A helical minibinder on an Hpt domain

The binder covered a largely helical face of an Hpt domain protein from Lysobacter, where leucine, valine and phenylalanine side chains lay among polar and charged ones. The starting design, 82 residues long, met this surface with its first, second and fourth helices and a loop.

Target sequence: MKTPGFEPLSRLLRGDAARVRRVLEVFARCTGEDLQQLDRAWASRDWATIGALTHKMKSGCLQIGETSAAEGLASIEREVSAGSADDTLGRIFATTRDELDGVMMRVIAYLAYPDEAGEA

Starting binder: MLSFEDVFELAFTADIDYDELARLPPEDVPDRIRGGLRRAYREEARRRGLPDDASDEEAQELIDDAVRLRLAAIRRYRRARR

Co-folded model of the target and the binder:
């Protein structure tokens, strides 16, 4: 029995729980790497890299149905593109970064729940 | 040929311009997404020295799954822009 969550993704994959797990494993690997790079880019105020990473991660979040996180990433992308490096961007980044941690924890929790058919 | 994991890595990492796609007529979006994913598939397969036939039946099936995810992403993107 799989953990509740990611129902929209499951519907897109026609209820194939093994495919859902495989997609989320790819997402977690890709997004985990991106988050490490994002944290470094933020620390160094590398706006070009922040813009590229938030654009990329927005796509992944949208594809798995994490629309709230995607909205935060889009806001960062817009502020960086507009050249707005003020306190508002700092607050949006902090909020979105915490939300992305939530996304990763939900994915990891989903993957930790055993699926008898997909364990092998 | 590229694996399931390879195709979905491309879906999450290959360049996509959601603003450009949002400006297209909705009926043109599926073919644009499919074309982009097929191009990414061929480029990556060629880089690895693998057969790059994105029209192969098995490759098409994997790409179709990725297209469904990207179509859902565009719909969500458009709703989020209000």

All structures and changes in binding described here came from computation, and none was checked by experiment. Each variant was built on, and compared with, the best design so far, called the parent.

Mutating binder tyrosine 18 to phenylalanine gave a variant predicted to bind better, and it became the parent. The tyrosine in helix 2 had hydrogen-bonded to target Ser59 and rested against Ser59 and Leu62. Phenylalanine gave up the bond, kept the packing and added target Lys58, suggesting that nonpolar contact mattered more here than the hydroxyl.

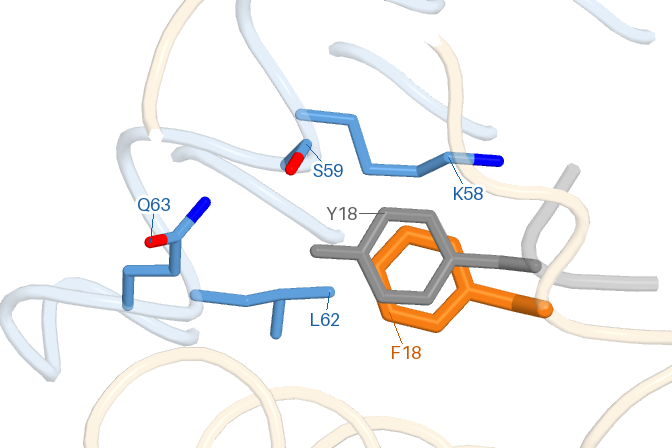
Tyrosine 18 to phenylalanine near target Lys58, Ser59 and Leu62, with the old side chain gray, the new one orange and target residues blue. Only one of the repeated predictions is pictured each time, with dashes for its possible hydrogen bonds; some don't hold up in repeat predictions, and the text doesn't count them.

With phenylalanine 18 changed to alanine, the binder was predicted to bind far worse. No reliable bound arrangement emerged, probably because a methyl group could not replace the ring against target Lys58, Ser59 and Leu62.

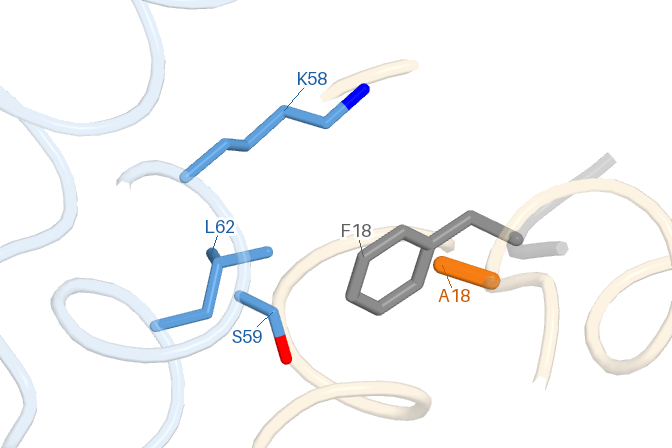
Phenylalanine 18 to alanine, with target Lys58, Ser59 and Leu62.

A variant combining phenylalanine 12 to leucine, aspartate 15 to glutamate and arginine 76 to glutamate was predicted to bind much worse. In helix 1, Phe12 had nestled among target Val23, Val26, Phe27, Gly60, Gln63 and Ile64; leucine no longer reached Val23 or Ile64. Binder Glu15 lost the loop's side-chain hydrogen bond to target His55, and binder Glu76 lost the arginine's bonds to the backbone of target Leu62 and Gln63. Any of these losses could have contributed.

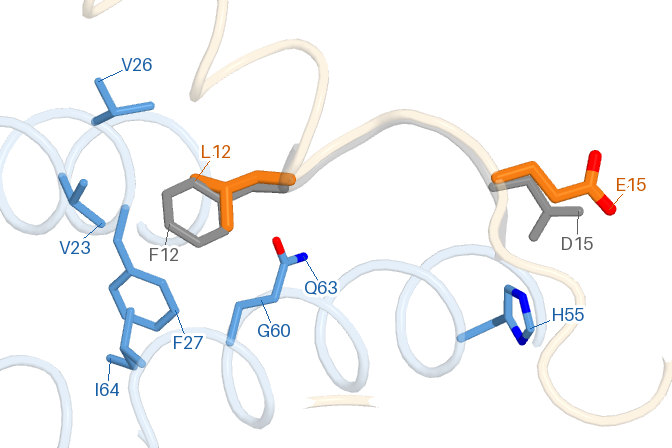
Phenylalanine 12 to leucine and aspartate 15 to glutamate, with target residues including Val23, Phe27, His55 and Ile64.

Glutamate 5 to isoleucine, arginine 68 to glutamine and alanine 73 to isoleucine together made predicted binding far worse. The complex could not be modelled with confidence. The mutations removed a salt bridge to target Arg22, replaced a side chain touching target Leu12 and added bulk beside target Leu62 and Gln63, but their effects could not be separated.

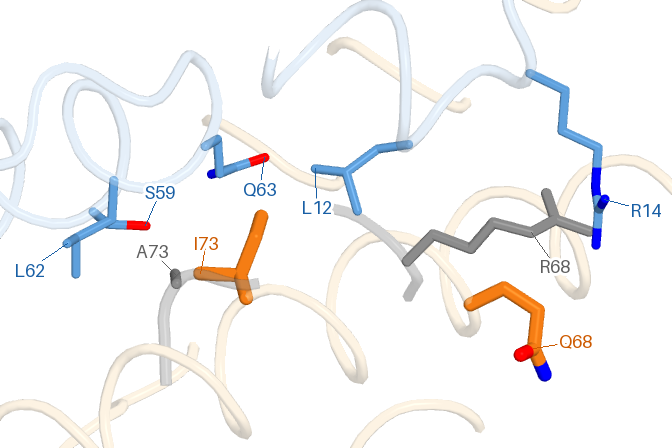
Alanine 73 to isoleucine and arginine 68 to glutamine, with target Leu12, Arg14, Leu62 and Gln63.

Changing phenylalanine 12 to tyrosine was predicted to make binding much worse. The ring left target Val23, Val26, Gln63 and Ile64, met Cys30 and Lys56, and hydrogen-bonded to Thr31. Nearby binder residues lost hydrogen bonds to target His55 and Gln63. Accommodating the hydroxyl apparently displaced both the ring and its neighbors.

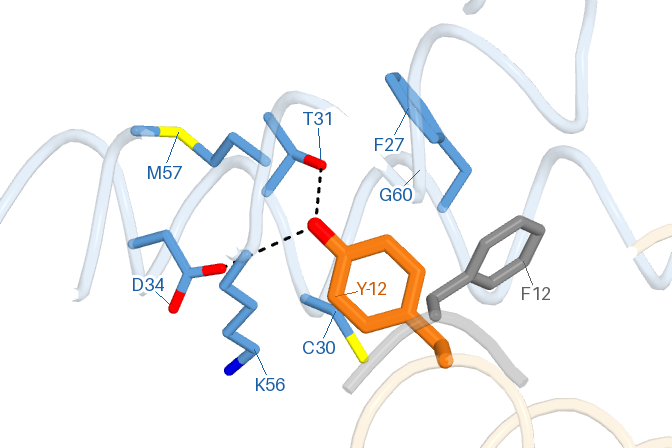
Phenylalanine 12 to tyrosine, with target residues including Phe27, Cys30, Thr31 and Lys56.

The variant carrying glutamate 5 to isoleucine, phenylalanine 12 to valine and arginine 76 to methionine was predicted to bind far worse. Its placement on the target was uncertain. Valine may have underfilled the ring's pocket, but the other mutations also removed groups that had bonded to target Arg22 and the target backbone.

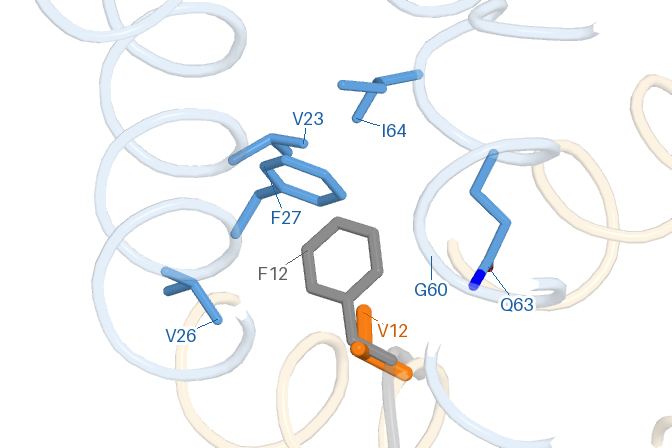
Phenylalanine 12 to valine, with target residues including Val23, Val26, Phe27 and Ile64.

Leucine 69 to phenylalanine led to much worse predicted binding. This helix 4 leucine had fitted against target Leu9, Leu12, Leu13 and Gln63. The variant yielded no dependable complex, perhaps because a rigid ring was too bulky there.

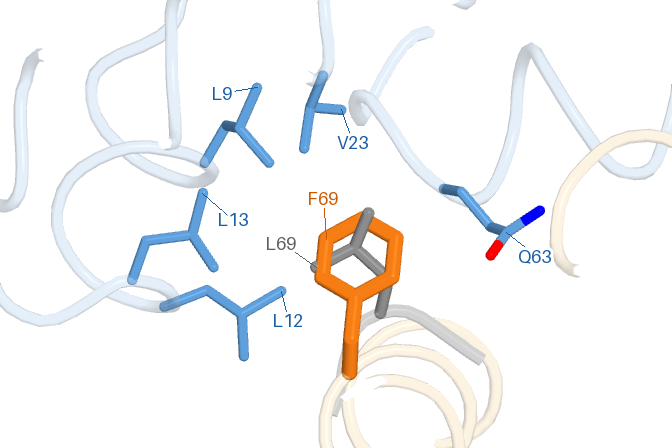
Leucine 69 to phenylalanine, with target Leu9, Leu12, Leu13, Val23 and Gln63.

When phenylalanine 12 to arginine was combined with arginine 68 to aspartate and leucine 69 to glutamine, the variant was predicted to bind far worse. No credible binding mode was found. Aspartate might have suited nearby target Arg14, but the other mutations put polar groups into largely nonpolar sites.

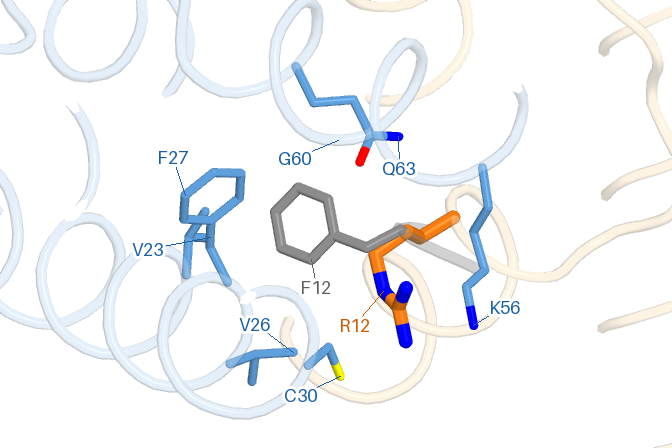
Phenylalanine 12 to arginine, with target residues including Val23, Val26, Phe27 and Gln63.

Replacing phenylalanine 4 with leucine produced a variant predicted to bind better, which became the new parent. Leucine in helix 1 stayed against target Arg19 and Arg22 but released Val23. Binder Leu69 now touched that valine instead of target Leu9 and Leu12, while binder Glu5 and Phe8 gained packing against target Arg22. The smaller side chain may have let the helices settle differently, though the contacts alone did not explain the gain.

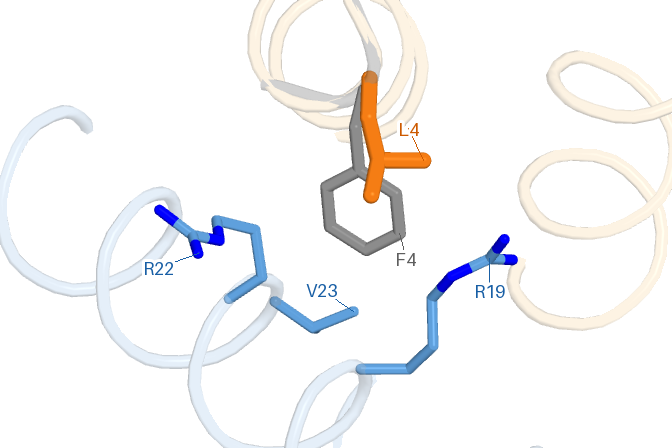
Phenylalanine 4 to leucine, with target Arg19, Arg22 and Val23.

Arginine 70 to leucine, alanine 73 to valine and arginine 76 to lysine, made together, were predicted to leave binding much worse. The binder had no well-defined position. Its Arg70 had only grazed the target, so crowding by valine at target Leu62 and Gln63, or lysine's failure to reproduce arginine's hydrogen bonds, seemed likelier causes.

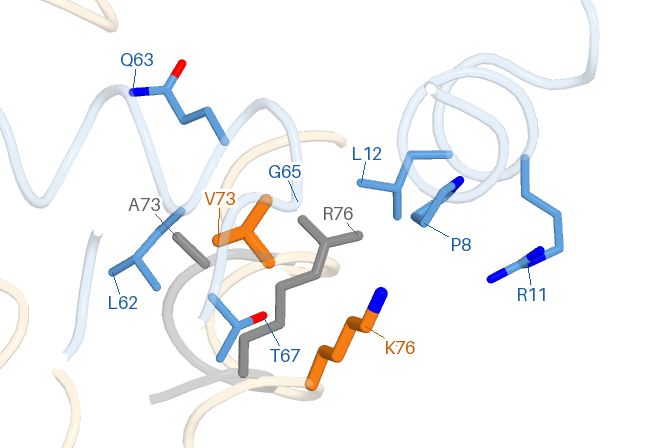
Arginine 76 to lysine and alanine 73 to valine, with target residues including Leu62, Gln63, Gly65 and Thr67.

A variant with phenylalanine 8 to tryptophan, glutamate 9 to threonine and leucine 69 to tyrosine was predicted to bind far worse. The modelled complex was unreliable. Both enlarged side chains replaced residues touching target Val23 and could have crowded it, while threonine removed a salt bridge to target Arg29.

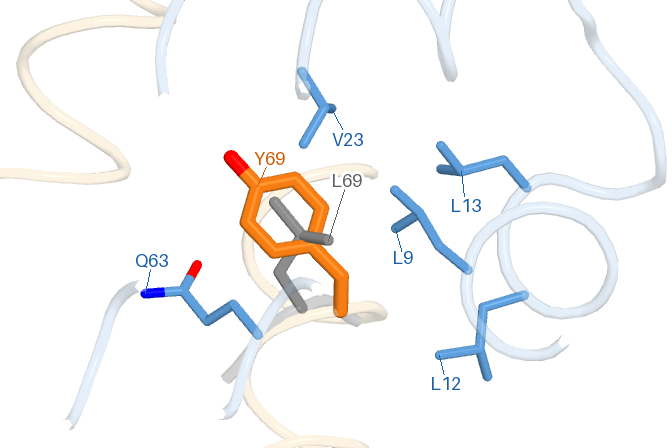
Leucine 69 to tyrosine, with target Leu9, Leu12, Leu13, Val23 and Gln63.

After mutation of alanine 72 to glycine, the binder was predicted to bind worse. Contact with target Leu12 nearly vanished, binder Arg68 also left that leucine, and binder Arg76 lost its bond to the backbone of target Gln63. Glycine probably removed useful packing and may have loosened helix 4.

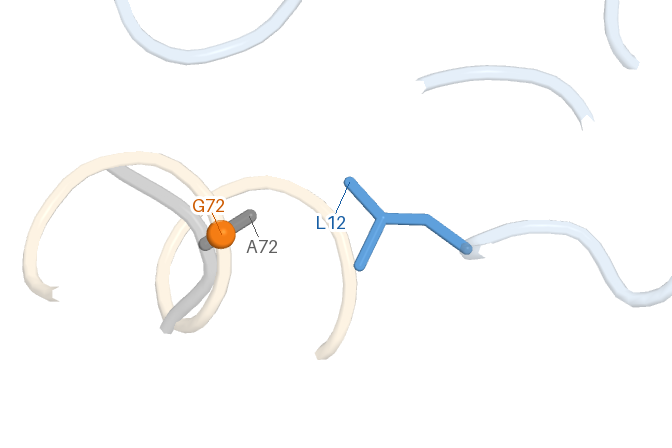
Alanine 72 to glycine, with target Leu12.

Phenylalanine 18 to aspartate gave worse predicted binding. Aspartate only brushed target Ser59 and Leu62, and the backbone of binder Ile16 lost its hydrogen bond to target His55. This again pointed to the ring's value, although the contacts did not show why aspartate cost less than alanine had.

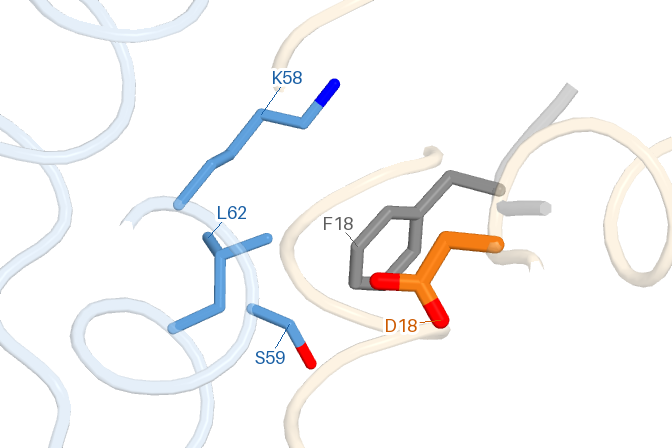
Phenylalanine 18 to aspartate, with target Lys58, Ser59 and Leu62.

On its own, phenylalanine 12 to arginine was predicted to make binding far worse. No convincing complex formed in the model, consistent with the cost of placing a charge in the pocket around target Val23, Phe27 and Ile64.

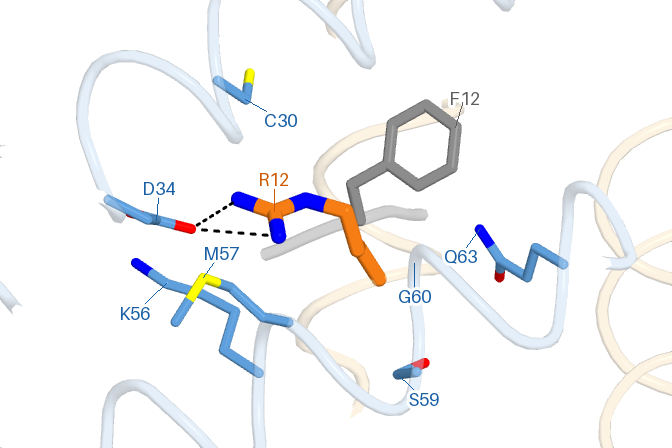
Phenylalanine 12 to arginine, with target residues including Cys30, Asp34, Lys56 and Gly60.

Leucine 69 to phenylalanine, now in the parent carrying Leu4, was predicted to bind much worse. The leucine had lain against target Val23 and Gln63, and its replacement again left the binder's placement unresolved. The smaller residue at position 4 had apparently not made room for a ring.

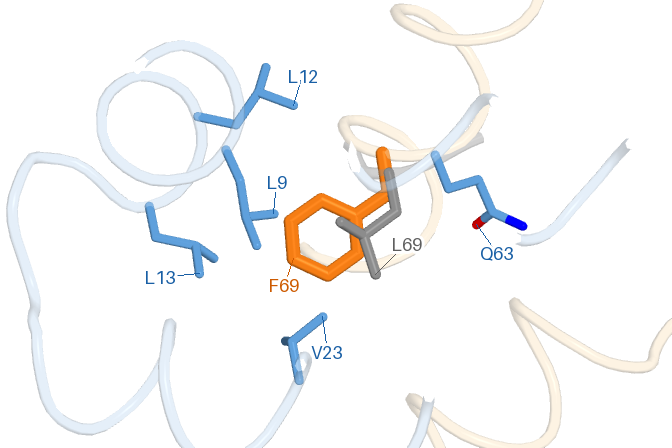
Leucine 69 to phenylalanine, with target Leu9, Leu12, Leu13, Val23 and Gln63.

The combination of glutamate 9 to arginine, arginine 70 to leucine and arginine 81 to leucine was predicted to bind better and was kept. In helix 4, Leu70 rested on target Gln63, and Leu81 reached target Lys58, Ala70 and Glu71, where arginine had made no lasting contact. Binder Arg9 still touched target Cys30 but traded a salt bridge with Arg29 for a like-charge approach, and binder Glu5 lost its bridge to target Arg22. New packing may have outweighed these costs, but no single mutation could be credited.

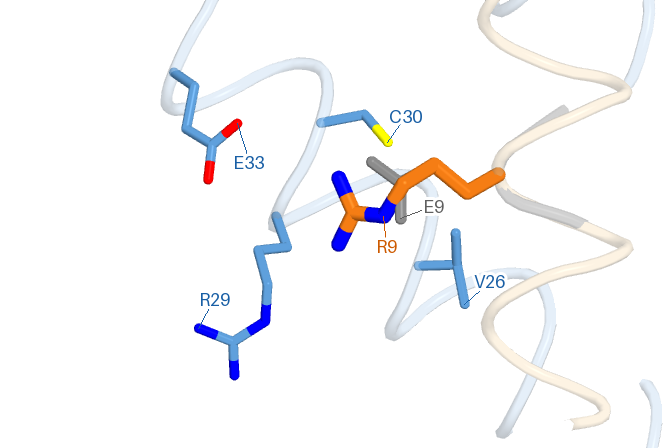
Glutamate 9 to arginine, with target Val26, Arg29, Cys30 and Glu33.

This variant was the best overall, carrying Leu4, Arg9, Phe18, Leu70 and Leu81. Its interface was modelled with confidence, and it was predicted to bind far better than the starting design.

Final binder: MLSLEDVFRLAFTADIDFDELARLPPEDVPDRIRGGLRRAYREEARRRGLPDDASDEEAQELIDDAVRLLLAAIRRYRRALR

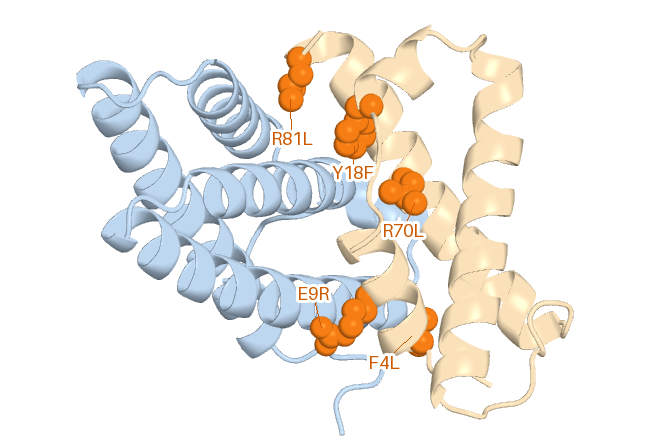
The final complex, with the target pale blue, the binder pale orange and side chains that differ from the start as orange spheres.

The predictions favored closely fitted nonpolar side chains on the binder: phenylalanine at 12 in the pocket around target Phe27, phenylalanine at 18 against target Lys58 and Leu62, leucine at 69 and at 4, and alanine at 72 against target Leu12. They disfavored tyrosine or arginine at 12, small residues at 18, a ring at 69 and glycine at 72. Less certainly, because these positions changed only in groups, they favored keeping Phe8, a small Ala73 and the hydrogen bonds of Asp15 and Arg76, and extending the packing with leucines at 70 and 81.